The binder, a nanobody, covered a patch of strands and adjoining loops on a DUF1934 domain-containing protein from Bacillota. Tyrosine, leucine, proline and methionine gave this surface a hydrophobic character, tempered by charged residues nearby. All structures and binding outcomes here were computed, and none was measured.

Target sequence: MKEDVSVRVCGVQRCPGAEEDVSELVCEGVFKHTADGWLLAYEEPSEAGTVKTLLRFADSRVTLTRRGAVRSEMTFAAGECHTIFYELPLGRLTMELHTDSVCASFDGACGTLELCYRLTVRDETVSENRLAVTLAPR

Starting binder: QVQLVESGGGLVQAGGSLRLSCAASGSLDGLRVLGWYRQAPGKERELVAAIFNDLGLKYYADSVKGRFTISRDNAKNTVYLQMNSLKPEDTAVYYCAAKDRETKKWYWGQGTQVTVSS

Structure prediction before any mutation:
Amino acid sequence: MKEDVSVRVCGVQRCPGAEEDVSELVCEGVFKHTADGWLLAYEEPSEAGTVKTLLRFADSRVTLTRRGAVRSEMTFAAGECHTIFYELPLGRLTMELHTDSVCASFDGACGTLELCYRLTVRDETVSENRLAVTLAPR
Amino acid sequence: QVQLVESGGGLVQAGGSLRLSCAASGSLDGLRVLGWYRQAPGKERELVAAIFNDLGLKYYADSVKGRFTISRDNAKNTVYLQMNSLKPEDTAVYYCAAKDRETKKWYWGQGTQVTVSS
């Protein structure tokens, strides 16, 4: 059974030598328990169109999928590394997403998710990131 | 089709600062990657800094980390490059570049000259 929820998403990113970059979104979403975890879907407005975000949680693993004006897929699991490729005019940039922690605490459709991860290029950290999601029944 | 126009280049002494601007003809959210490249005389064009919108990531080349900051202002459809602690090796033509999400093509500005004297 799906439930309407209030969603707060807070992102914190730090690049070496720079001040923290903090972003925040408050919106409405839909939460659903699954056989092996849960799903959270919400929409972010943007000037170029709507971005639909889907978070799937199972076995301490989170998959974040975005579609619409932004398209991406990221997988988070503590201690794992996932490779990301970008085609650029002057070559291919390979990045690695290192998940430091995945912390989730839910009671029904109320709870929190926190992801801490680093992005690296050639084994050097280019950003340190924290994504925090808080939801409550509407 | 995206048009990009750079401004803010000029002559500056080593240790100084400049701020480059890149005005886009449309919404920055329609762009997958927003970046600054540079090309010094006789050298190949190289990536300096970028925003990868689908990752929420600001990326910097090793040669500019801690000195340069990329940012964006959505209300003005403008991308900035704040350049601090400038060195003579930063002398180059700086180009704004963006990858359009829909067409998947790269678009370039005409460039702005930055000259850092010793």

Numbering runs sequentially along each chain, without an antibody scheme. Each variant was made from the running best, initially the starting binder.

## Variant 1: F52Y and L57F

Under F52Y and L57F, predicted binding was far worse. In the binder's CDR2 loop, F52 had rested on target Y86, L93 and M95, and L57 on target M95 and L119. The variant could not be placed reliably, so crowding of this hydrophobic patch was only a possible explanation. Both swaps were dropped.

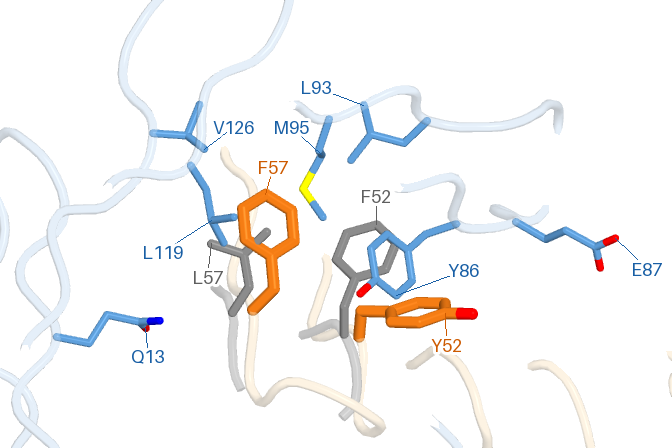
F52Y and L57F, with old side chains gray, new ones orange, and target residues including Y86, M95 and L119 blue. In every panel, a dashed line is a polar contact in that particular model; the text counts only contacts that most of the models share.

## Variant 2: D29E

The D29E variant's predicted binding roughly paralleled the running best. The longer CDR1 acid lost a hydrogen bond to the target's E47 backbone but lay against E47 and A48, suggesting that the bond mattered little. D29 stayed.

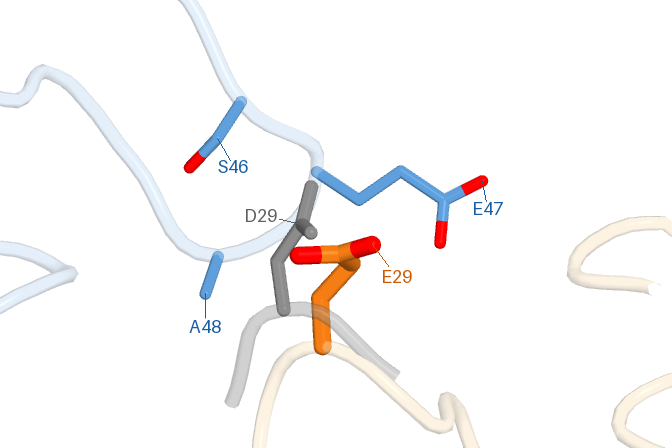
D29E beside target S46, E47 and A48.

## Variant 3: W106E

Modelled engagement of the target intensified with W106E. The CDR3 tryptophan had covered target L88 and P89. Glutamate still touched P89 and added a hydrogen bond to the target's L90 backbone, while binder Y37 bonded to the P89 backbone. Even a hydrophobic loop offers polar backbone groups, and satisfying them probably helped. This became the running best.

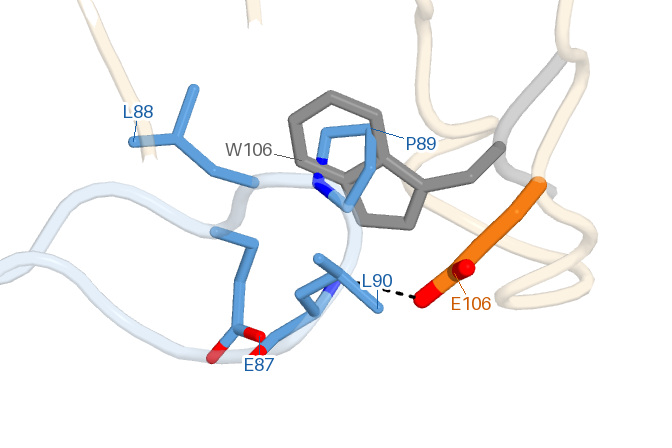
W106E at target L88, P89 and L90.

## Variant 4: N53Q

The N53Q variant was predicted to bind about as tightly as the running best. This CDR2 position traded a backbone hydrogen bond with target R66 for a bond to E47 and contact with V70, apparently an even exchange. N53 stayed.

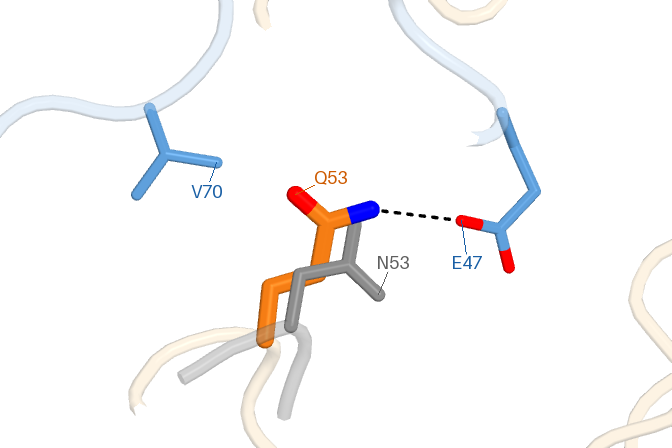
N53Q near target E47 and V70.

## Variant 5: A50V and D54Y

Judged against the running best, the modelled hold with A50V and D54Y was looser. In CDR2, D54 had formed a salt bridge with target R66 and hydrogen bonds with S72 and Y86, whereas tyrosine only grazed target E44. Losing that network probably outweighed binder V50's closer contact with target L88. Neither swap was kept.

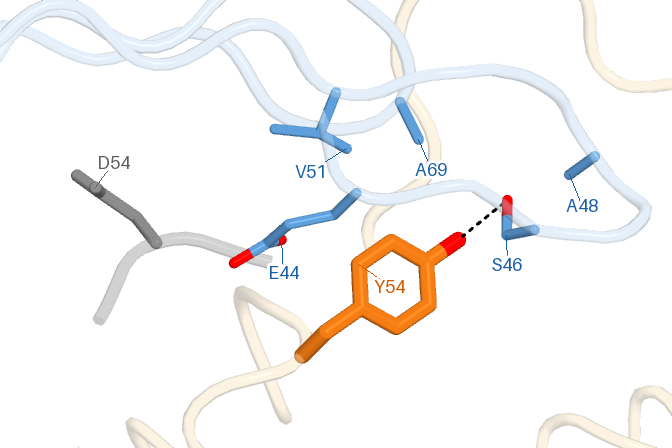
D54Y near target E44, S46 and A48, with the old binder overlaid on the new pose.

## Variant 6: D29A and G56N

D29A and G56N left the binder's predicted potency about the same. The pose shifted, position 29 let go of target A48, and CDR2's new asparagine hydrogen-bonded to target D21. The effects may have cancelled or both been small, and the pair was set aside.

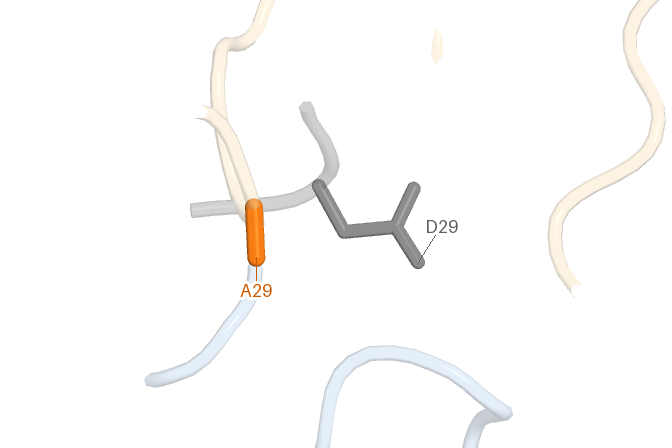
D29A, with the old binder overlaid on the new pose and no target residue near enough to draw.

## Variant 7: L31F and D54W

Under L31F and D54W, computed binding was far worse. CDR1 position 31 made no lasting target contact with either side chain. Tryptophan at 54 lay against target L64, R66 and M74 but lacked aspartate's salt bridge and hydrogen bonds, a plausible cost. Both were discarded.

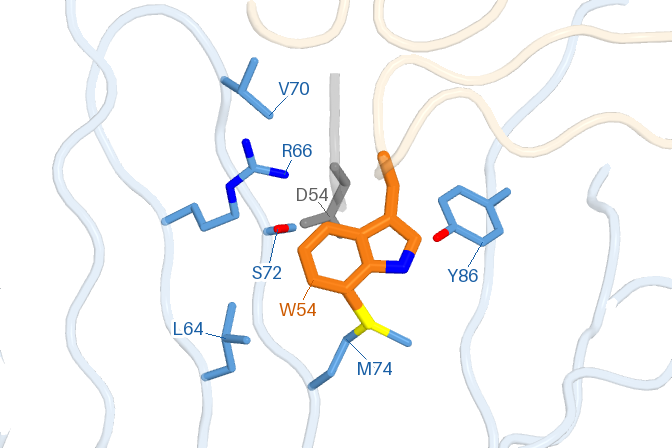
D54W among target L64, R66, S72 and M74.

## Variant 8: R32L and F52Y

With R32L and F52Y, predicted binding greatly underperformed the running best. CDR1's arginine had only brushed target A69, and leucine now met E87. Binder Y52 kept target Y86 but exchanged M95 for L88. Its hydroxyl may have suited these nonpolar surroundings poorly, though neither swap was tested alone. Neither was kept.

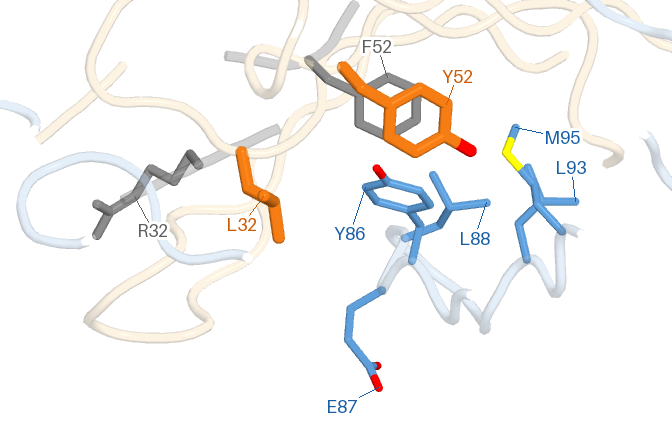
R32L and F52Y near target Y86, E87, L88 and M95.

## Variant 9: R32Y and F52L

With R32Y and F52L, computed engagement intensified. Binder Y32 settled against target E87, while the smaller L52 kept target Y86 and released M95. Binder K99 also lost its salt bridge to target E87, so the contacts did not readily explain the gain. Both swaps were carried forward.

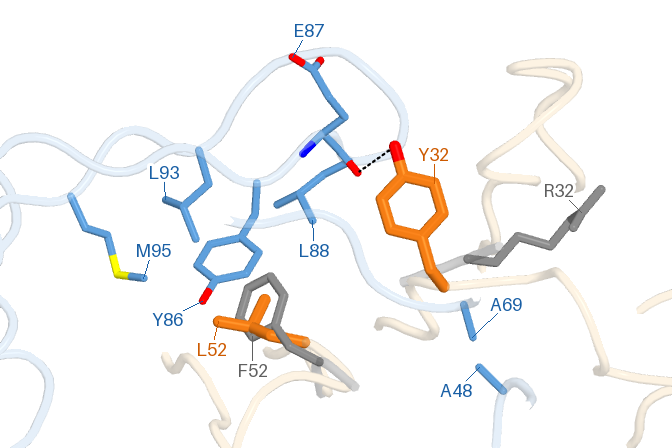
R32Y and F52L beside target Y86, E87 and M95.

## Variant 10: Y32K and G56N

The variant with Y32K and G56N was predicted to bind more tightly than the running best. In a shifted pose, position 32 moved from target E87 to Y86, and binder K32, N53 and D54 all made backbone hydrogen bonds with Y86. Where glycine had skimmed target Q13, N56 bonded to target D21. These gains presumably outweighed D54's lost links to target R66 and S72.

Both swaps were kept. G56N had reached D21 in variant 6 without a net benefit, so that bond alone was an unconvincing explanation.

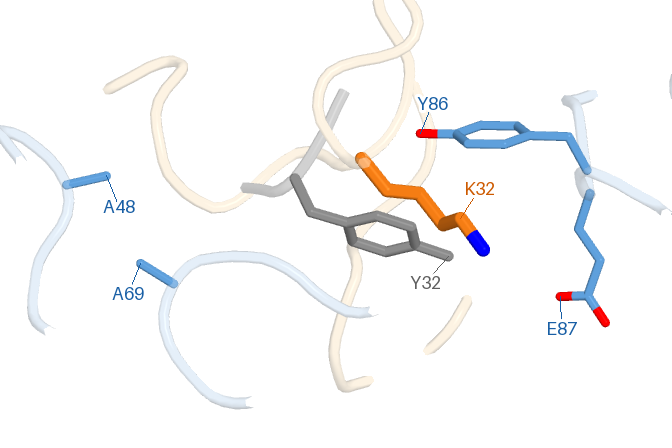
Y32K beside target Y86 and E87.

## Variant 11: N53M and D54W

With N53M and D54W, the expected hold was far looser than the running best's. Methionine preserved the backbone bond to target Y86. Tryptophan spread over target V70, S72, M74 and Y86 but lost aspartate's bonds to R71 and Y86, and binder E102 lost its salt bridge with R71. Bulk seemed a poor substitute for polar pairing, and both swaps were dropped.

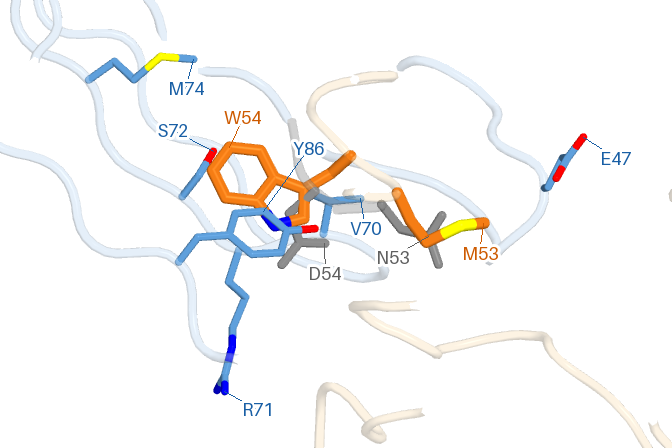
N53M and D54W near target V70, R71, M74 and Y86.

## Variant 12: D54K and E106D

D54K and E106D rendered the binder far less potent in the prediction. Lysine lost the bond to target R71's backbone and brought positive charge beside that arginine. The shorter D106 still touched target P89, but binder Y37 lost its hydrogen bond there. Either change could have hurt, and neither was kept.

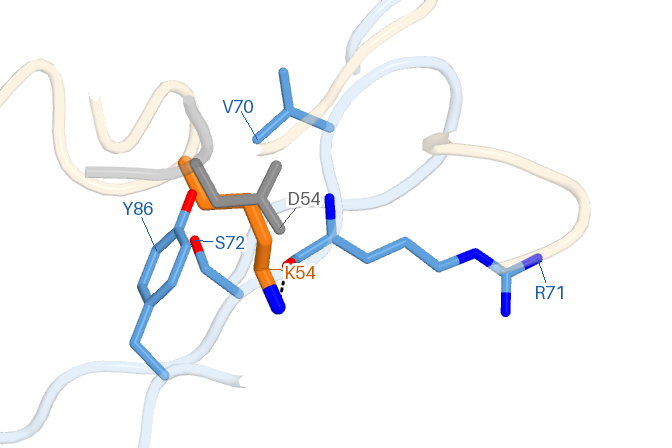
D54K among target V70, R71, S72 and Y86.

## Variant 13: L52R

Under L52R, modelled binding was far worse. Arginine reached target I84 as well as Y86, but the pose shifted and binder K32 lost its grip on Y86. A long, charged side chain apparently fitted this hydrophobic spot badly. L52 stayed.

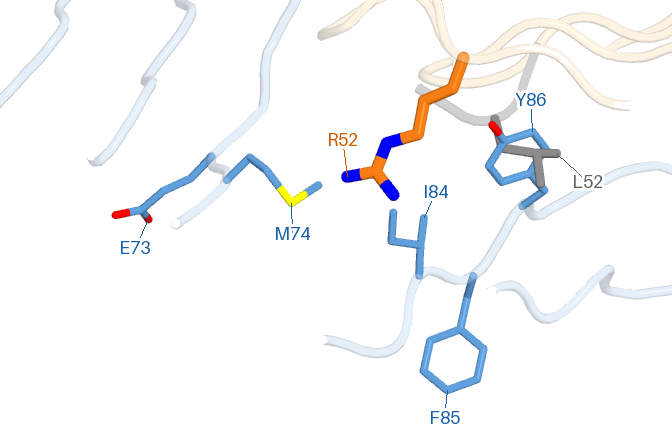
L52R near target I84 and Y86, with the old binder overlaid on the new pose.

## Variant 14: V33I and L52F

With V33I and L52F, computed binding fell far short of the running best. CDR1's V33 had touched target Y86, L88 and P89, and isoleucine retained only L88. Phenylalanine added contacts with target L88, L93 and M95, yet binder N53 and D54 lost their backbone bonds to Y86. The extra bulk may have pried them away. Both were discarded.

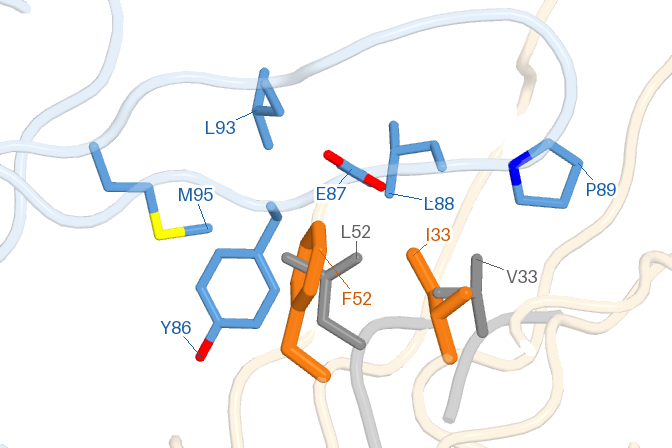
V33I and L52F against target Y86, L88, L93 and M95.

## Variant 15: V33I and K99Q

Predicted engagement waned with V33I and K99Q. Isoleucine again lost target Y86. In CDR3, K99 had lain along target E87, L88 and P89 and paired with E87's charge, whereas neutral glutamine touched only P89. Both losses may have contributed, and the running best stood.

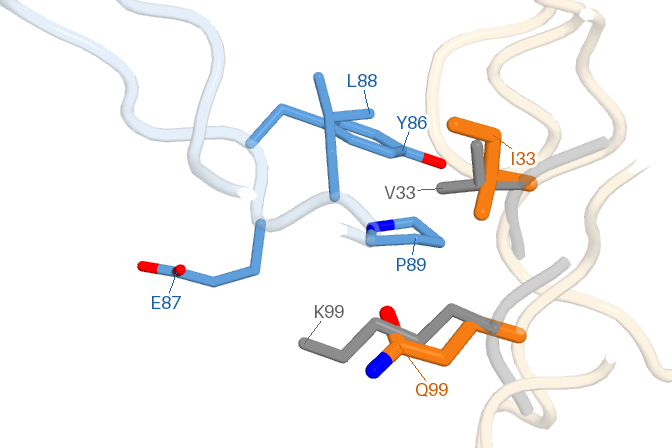
V33I and K99Q along target Y86, E87, L88 and P89.

## Variant 16: L52W and Y59H

The variant with L52W and Y59H was expected to bind far less tightly than the running best. Binder L52 had touched target Y86, while CDR2's Y59 had covered target L93, V121 and V126 and hydrogen-bonded to R122. No dependable pose emerged to reveal the cause. Neither swap was kept.

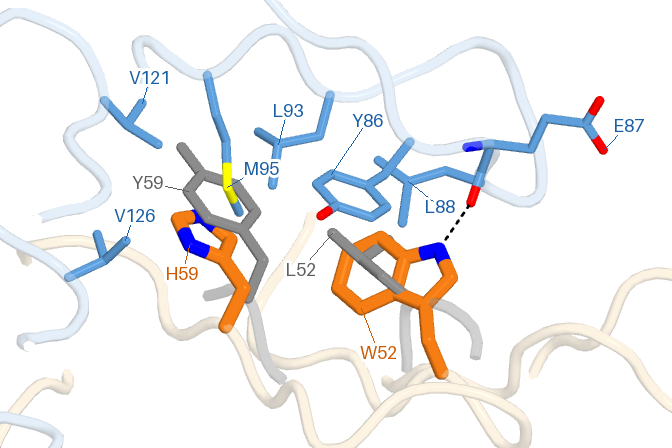
L52W and Y59H with target Y86, L93, V121 and V126.

## Variant 17: L52V and N53L

Against the running best, L52V and N53L gave a far looser predicted hold. Valine still touched target Y86, but L53 made no lasting contact, and binder positions 32 and 53 both lost their backbone bonds to Y86. That disruption was a likely cause, and both swaps were dropped.

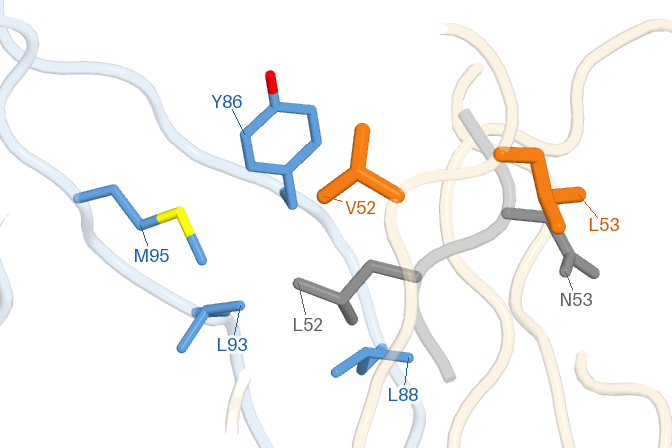
L52V and N53L near target Y86, L88 and M95.

## The overall best

Variant 10 was the overall best, with a confidently modelled interface and far better predicted binding than the start. Its net swaps were R32K, F52L, G56N and W106E.

Final binder: QVQLVESGGGLVQAGGSLRLSCAASGSLDGLKVLGWYRQAPGKERELVAAILNDLNLKYYADSVKGRFTISRDNAKNTVYLQMNSLKPEDTAVYYCAAKDRETKKEYWGQGTQVTVSS

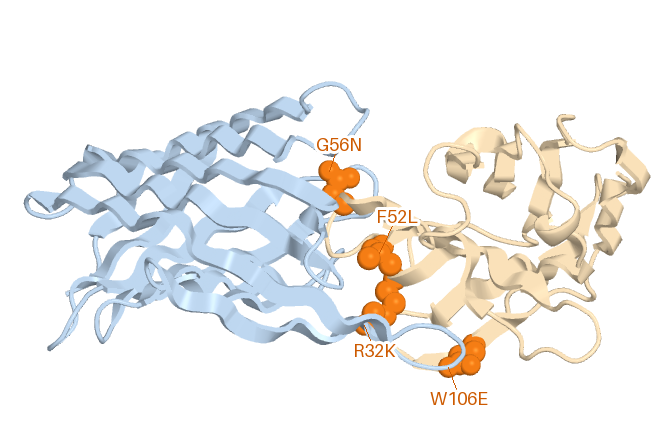
The final complex, with the target pale blue, the binder pale orange and side chains changed from the start as orange spheres.

## What this target wants

The predictions favored backbone hydrogen bonds from binder positions 32, 53 and 54 to target Y86, with modest aliphatic side chains, V33 and L52, resting against that tyrosine. On the target's P89 and L90 loop, which binder framework residues Y37, R45 and W108 also covered, they preferred glutamate to tryptophan at 106. The favored design also placed binder D54 beside target R71, K99 against E87, N56 at D21 and aromatic Y59 over L93, V121 and V126.

The clearest thing to avoid was arginine at 52, which was tested alone. The predictions also disfavored aromatics or valine in place of L52, aromatics or lysine at 54, and isoleucine at 33, though these lessons came from paired swaps and were less certain. Added hydrophobic contact seldom seemed to repay the loss of the hydrogen bonds around target Y86.